The target is a toxin of the RelE/ParE family, from a type II toxin-antitoxin system of Pseudomonadota. The binder is a nanobody, and both chains are numbered sequentially rather than by an antibody scheme. Every structure and binding outcome described here is computed, not measured.

Target sequence: MPTKKPIIWMGSSRSDLTKMPEAVKKDFGGALHGAQEGRSPEQAKALKGKVKGAVQLSEDDDGDTYRAVYTTELNDIVYVLHCFQKKSKSGISTPRIDVDLIERRLKDARMLHKQRRKAKR

Starting nanobody: QVQLVESGGGLVQAGGSLRLSCAASGYTDNIYFMGWYRQAPGKERELVAGITSGGRFTYYADSVKGRFTISRDNAKNTVYLQMNSLKPEDTAVYYCAAHEGALGPDDYWGQGTQVTVSS

Folding the sequences together gives this model.
């Protein structure tokens, strides 16, 4: 069996995902398995700007939009940064509060990754 | 507690097609990802194609994009791999796998089915 990257859930991201509708939870959880295999789904979006290095999954369910953001730029580990519901279907971009959280957790993941590699060796 | 039954493998000439099927049974509620992996002699097992349980997200190895199509029949808990334009380098044992994904620890594997592509 090929080596599968471990996953680290930043903050409340795991519990936030498990609270989503069943269909969304299964699609996002399944997609994170693909990330553990070093693969990105055909439907993923690479984020830019302050959150460059993160990948976003998006799924509509019953008129609501759900998102999960993770990064694979930190080799050997998948970090799940933020899982949330976008409250509007107007096409407005990700709310600033969610972008700020993603940015903070991405910085935290980079710091944690450096510490784990140093401590592990 | 999950059983995977594969079918559809065999011998085919280059340029030909095969359709693999994988039926899942048992306690499938926690299965979030199903896919096809292959292993040729002397090589590591690789993901060929995958699909999430809701069908929203799909994956393909670069070597099979445009030639292979993964699909899912939710009513039958069955995943299919349509393999077109087969090449000798596609020769391998193909394994169906089902995973609880990032939320659970368990993986389930079929026994494998041989695909041989002759030139």

The site centers on a largely helical stretch of the target from Lys25 to Glu37 and the following loop, Arg39 to Gln43. The nanobody's CDR1 lies near target Lys26, CDR2 spans Asp27 and the loop, and CDR3 reaches toward Trp9 and Arg14. Each variant is compared with the incumbent, the best design up to that point.

## Variant 1: D107P

D107P replaces a CDR3 aspartate that only grazes target Lys4. The substitution is predicted to be tolerated, and the starting design remains the incumbent. Proline makes no lasting contact with the target, suggesting that this peripheral charge contributes little.

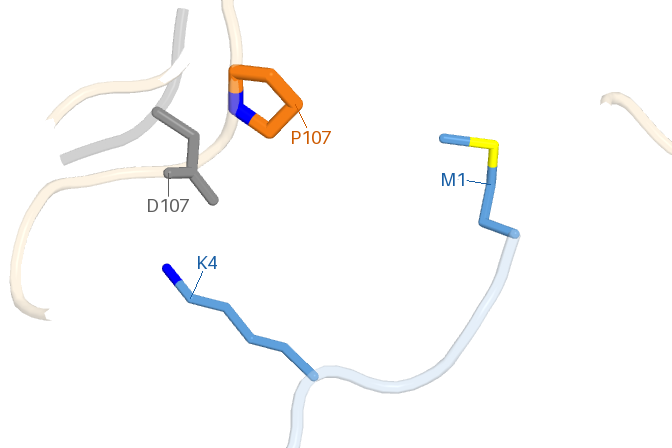
D107P near target Met1 and Lys4, with the old side chain in gray, the new one in orange and target residues in blue. These views use one predicted model apiece and draw its polar contacts as dashes; the description keeps to bonds found in a majority of the models.

## Variant 2: Y32S

In CDR1, Y32S removes an aromatic ring resting against target Lys26 and Gly29. Computed binding goes up, and this variant becomes the incumbent. Serine still touches Lys26, while binder Ala102 gains contact with Gly29. The bulky ring may have hindered CDR3 from settling against the helix.

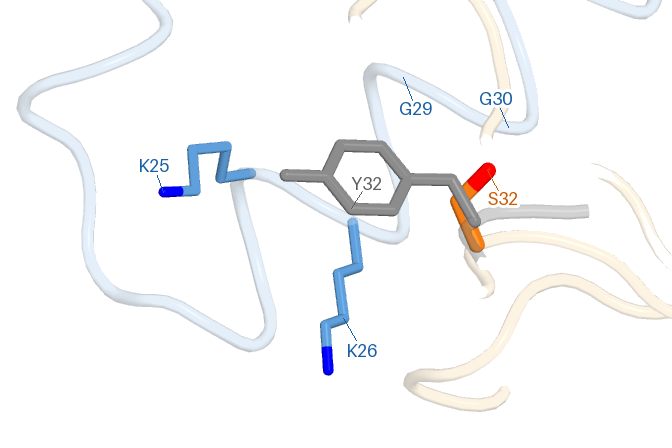
Y32S beside target Lys26 and Gly29.

## Variant 3: S53T

S53T adds a methyl group to a CDR2 serine lying against target Lys26. The predicted effect is neutral, so serine stays. Threonine makes the same contact, and its methyl apparently fits without adding anything useful.

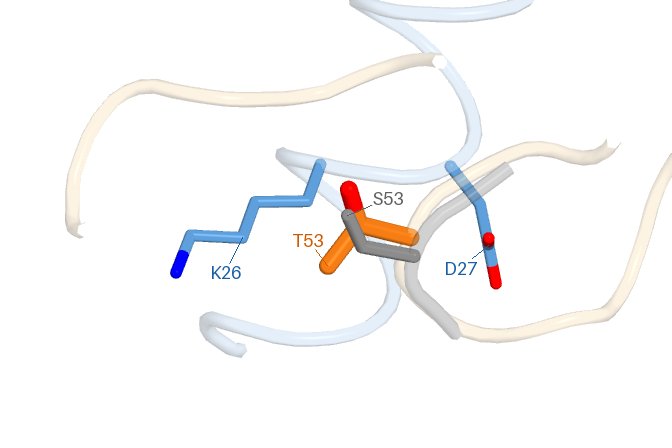
S53T near target Lys26 and Asp27.

## Variant 4: F57P

F57P alters a CDR2 phenylalanine nestled among target Asp27, Phe28, Ala31, Pro41, Gln43 and Leu57. The variant comes out far behind in the prediction and is dropped. It cannot be placed reliably on the target, so its contacts are unknown. Loss of the ring from this partly hydrophobic pocket is a likely cause, perhaps compounded by proline's backbone constraints.

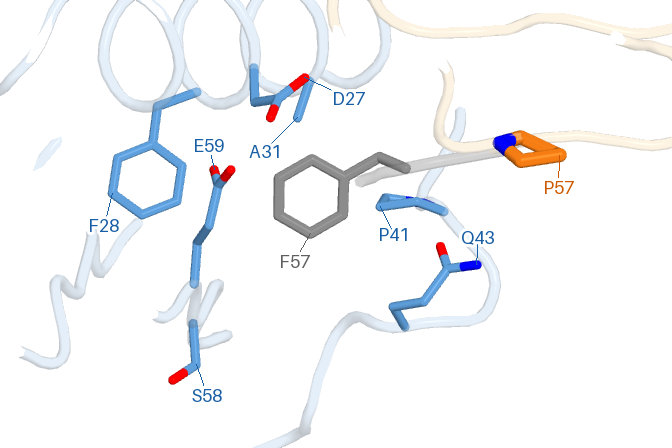
F57P, laid onto the earlier design's pose, near target Asp27, Phe28, Ala31, Pro41 and Gln43.

## Variant 5: G55P

The backbone of CDR2 Gly55 hydrogen-bonds to target Asp27, and G55P removes its amide hydrogen. Computed binding is essentially unchanged, and the incumbent stands. Proline merely brushes Asp27. The bond seems dispensable, possibly because binder Thr52 and Gly54 also engage that aspartate.

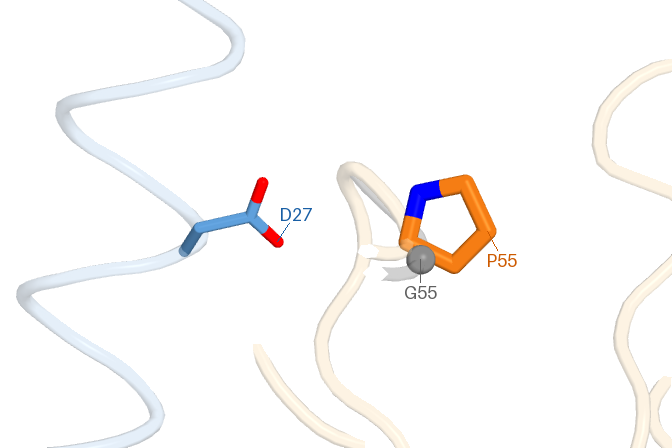
G55P next to target Asp27.

## Variant 6: F33S

F33S shrinks a CDR1 side chain that, in the incumbent, makes only slight contact with target Gly30. The substitution is predicted to be advantageous and joins Y32S in the new incumbent.

Serine sits against Gly30. In the framework, Tyr37 gains a hydrogen bond to target His33, and both Tyr37 and Leu47 gain contact with target Glu37. Binder Gly55, Arg56 and Tyr59 lose their links to target Asp27, Gln43 and Ser40, respectively. Glycine leaves the helix surface flat here, so a small residue opposite it probably allows a better fit.

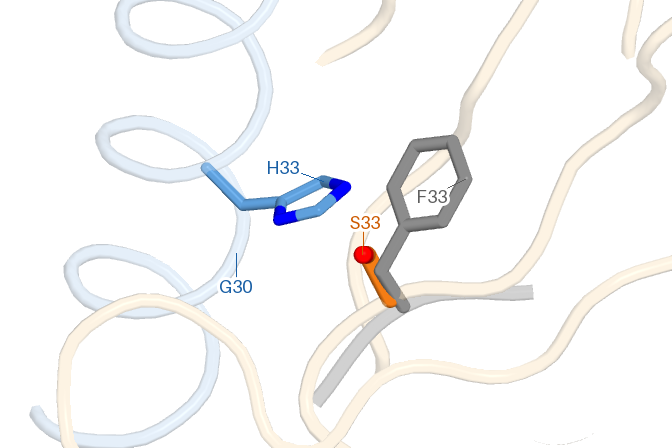
F33S facing target Gly30 and His33.

## Variant 7: F57G

F57G deletes the side chain occupying the pocket between target Phe28, Ala31, Pro41 and Leu57. The predicted effect is strongly negative, and phenylalanine is retained. Glycine keeps only a faint contact with target Gln43, to which binder Thr58 no longer hydrogen-bonds. Gains elsewhere, including a salt bridge from binder Arg56 to target Glu59, apparently cannot offset an empty pocket.

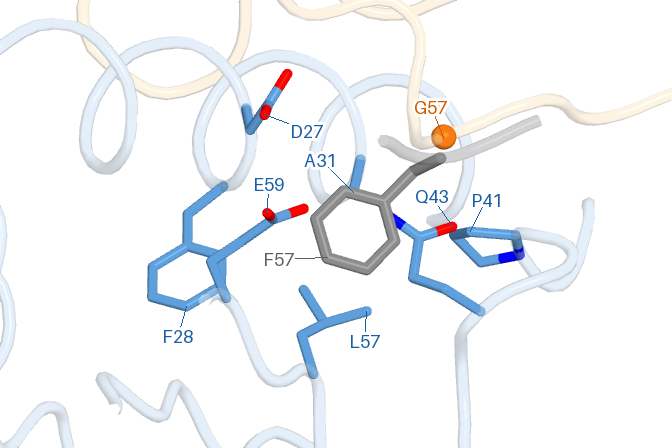
F57G among target Asp27, Phe28, Ala31, Pro41, Gln43 and Leu57.

## Variant 8: H99Q

H99Q changes a CDR3 histidine that both leans on target His33 and hydrogen-bonds to it. The variant comes out level in the prediction and is not adopted. Glutamine preserves the contact without the hydrogen bond, and binder Asp62 loses its packing against target Arg39. Neither the ring nor its bond appears essential.

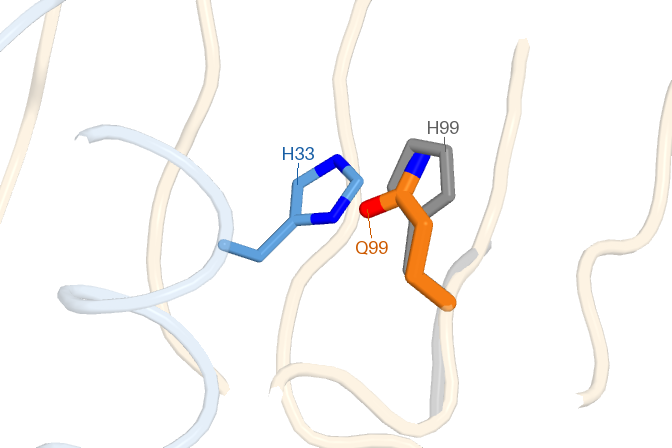
H99Q beside target His33.

## Variant 9: T58I

CDR2 Thr58, replaced in T58I, hydrogen-bonds through its backbone to target Glu42 and Gln43, and through its hydroxyl to Gln43. The substitution is predicted to be tolerated, leaving the incumbent in place. Isoleucine loses the hydroxyl bond but keeps the backbone bonds, which probably matter more. A salt bridge from binder Lys65 to target Glu42 disappears, while one forms from binder Asp107 to target Lys4.

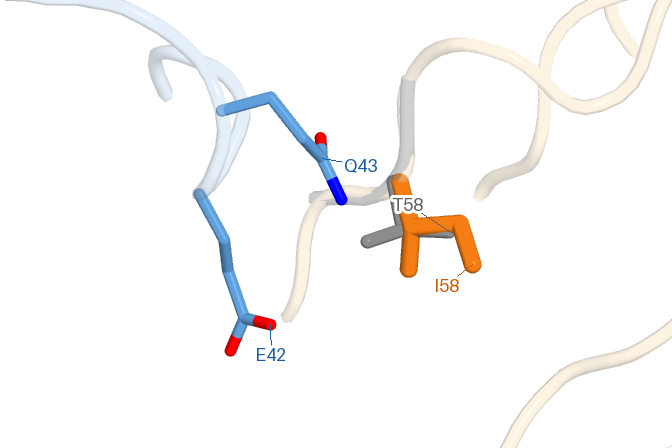
T58I alongside target Glu42 and Gln43.

## Variant 10: F57H

F57H puts a smaller, polar ring in place of the phenylalanine contacting target Asp27, Phe28, Ala31, Pro41, Gln43 and Leu57. Computed binding goes down, and the variant is set aside. Histidine holds much of the pocket and hydrogen-bonds to Asp27, but no longer touches Gln43 or Leu57. Its milder penalty relative to glycine or proline suggests that filling the pocket matters, and that a larger nonpolar ring does it better.

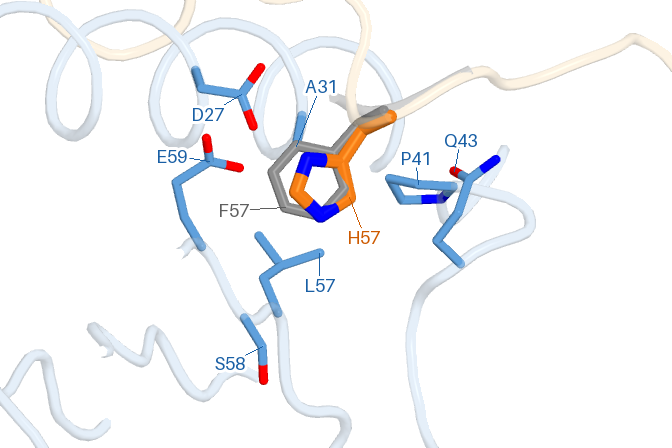
F57H among target Asp27, Ala31, Pro41, Gln43 and Leu57.

## Variant 11: G101T

G101T adds a branched side chain at a CDR3 glycine that skims target Gly29 and His33. The substitution is predicted to be damaging and is not kept. Threonine itself hardly reaches Gly29. Neighboring Ala102 loses its packing and backbone hydrogen bond with that residue, and binder Leu103 loses its backbone bond to target Arg14. The loop may need glycine's flexibility or small size to position these neighbors.

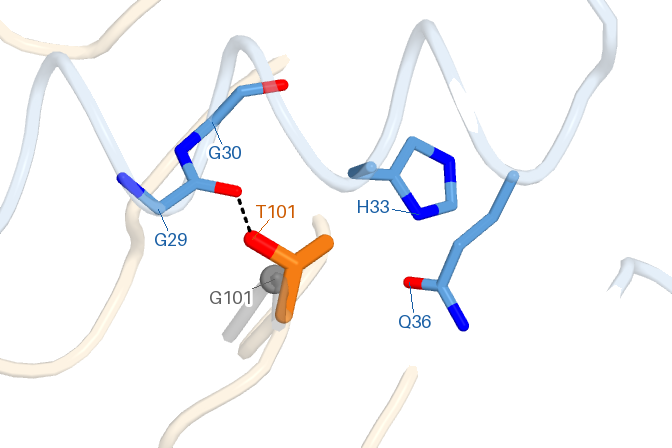
G101T near target Gly29, Gly30 and His33.

## Variant 12: S32E

S32E introduces a negative charge at the CDR1 serine, which now touches target Lys26 and Gly29. Computed binding holds steady, and serine stays. Glutamate keeps both contacts but forms no salt bridge with Lys26, which may be why the charge brings no gain.

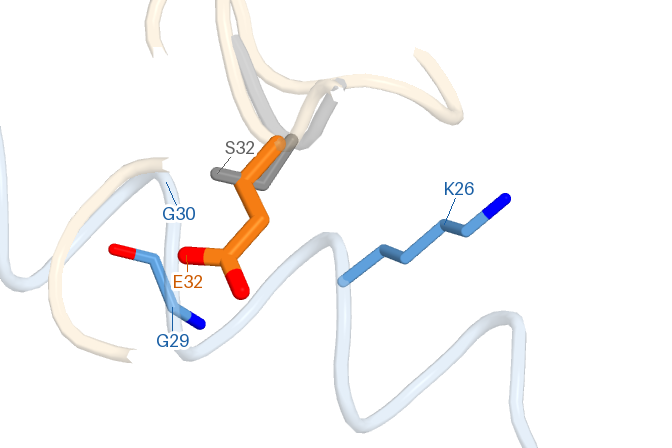
S32E beside target Lys26 and Gly29.

## Variant 13: S32G

S32G removes the same serine side chain from its place against target Lys26 and Gly29. The predicted effect is neutral, and the incumbent is unchanged. Glycine only lightly touches target Lys26 and Gly30, while the backbone of binder Ser53 gains a hydrogen bond to target Asp27. With serine, glutamate and glycine comparable, the earlier gain probably came from removing tyrosine's ring.

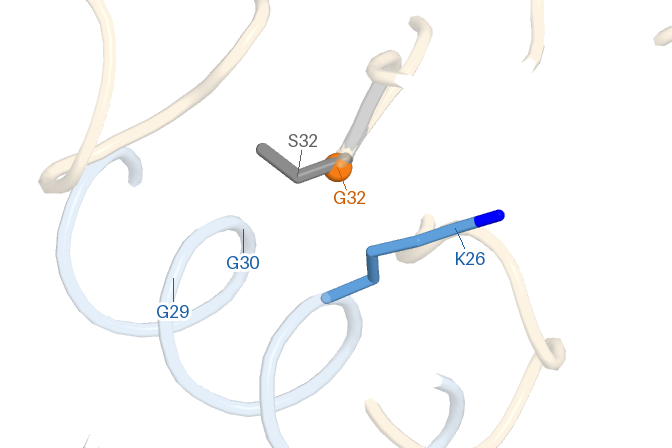
S32G near target Lys26, Gly29 and Gly30.

## Variant 14: Y59K

Y59K exchanges a CDR2 ring lying over target Gly34 and Arg39 for a flexible, positive side chain. The variant comes out behind in the prediction, so tyrosine remains. Lysine keeps both contacts and adds a salt bridge to target Glu37, but framework Tyr37, Leu47 and Asp62 each lose an interaction. A flat ring may cover this surface better, and a positive charge may sit poorly beside Arg39.

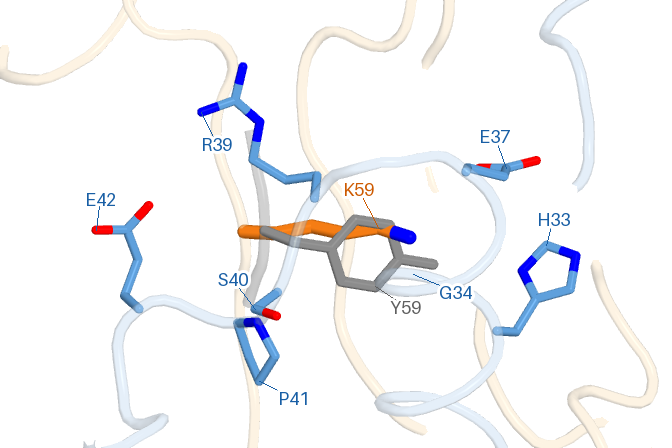
Y59K near target Gly34, Glu37 and Arg39.

## Variant 15: G101N

G101N places a polar amide at the CDR3 glycine that lightly contacts target Gly29 and His33. Computed binding goes down, and glycine is kept. Asparagine finds no consistent partner, while binder Ala102 loses contact with target Leu32 and its backbone bond to Gly29. Threonine also breaks that bond, supporting the inference that a side chain here disturbs the loop.

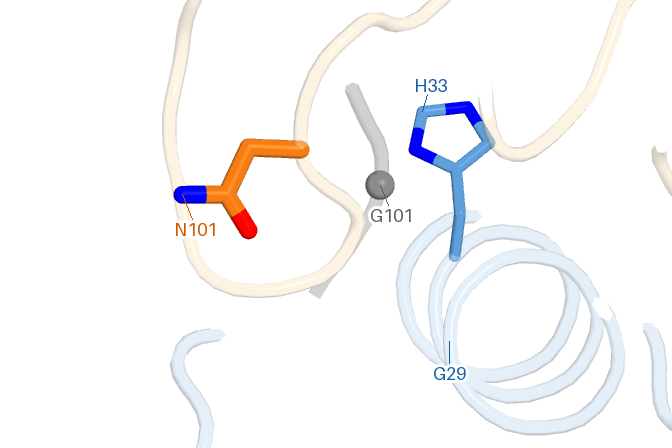
G101N near target Gly29 and His33.

## Variant 16: Y59F

Y59F removes only the hydroxyl from the tyrosine covering target Gly34 and Arg39. The substitution is predicted to be tolerated, without displacing the incumbent. Phenylalanine keeps both contacts and also touches target Pro41, so the ring appears to be the useful part. The interactions of binder Tyr37 with target His33 and binder Asp62 with target Arg39 vanish here too, so their loss alone does not explain the lysine result.

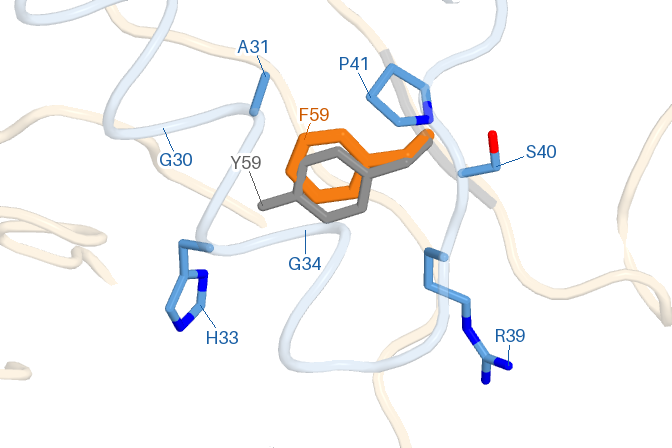
Y59F near target Gly34, Arg39 and Pro41.

## Final design and target preferences

The best design carries Y32S and F33S. It comes out far ahead of the starting nanobody in the prediction, with a confidently modelled interface.

Final nanobody: QVQLVESGGGLVQAGGSLRLSCAASGYTDNISSMGWYRQAPGKERELVAGITSGGRFTYYADSVKGRFTISRDNAKNTVYLQMNSLKPEDTAVYYCAAHEGALGPDDYWGQGTQVTVSS

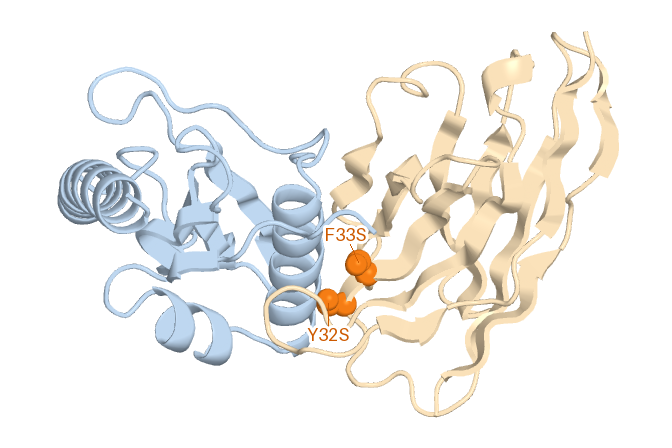
The final complex, with the target in pale blue, the binder in pale orange and the side chains that differ from the start as orange spheres.

The predictions favor a large nonpolar ring at binder position 57, filling the pocket by target Phe28, Ala31, Pro41 and Leu57, and an aromatic residue at 59 over target Gly34 and Arg39. Opposite target Gly29 and Gly30, they favor a small residue such as serine at 33 and serine, glycine or glutamate at 32. Glycine is preferred at 101, probably because it lets binder Ala102 and Leu103 bond to target Gly29 and Arg14.

Hydrogen bonds from binder Thr52 and Gly54 to target Asp27, and from the backbone of position 58 to target Glu42 and Gln43, also support the modelled interface, although their importance is not tested directly. Binder positions 53, 55, 58, 99 and 107 each accept the one alternative tried.

The predictions argue against aromatic bulk at 32 and 33, a side chain at 101, and trading the ring at 57 or 59 for a polar residue, even one that adds a hydrogen bond or salt bridge. The heaviest predicted penalties come from removing the aromatic ring at 57 altogether.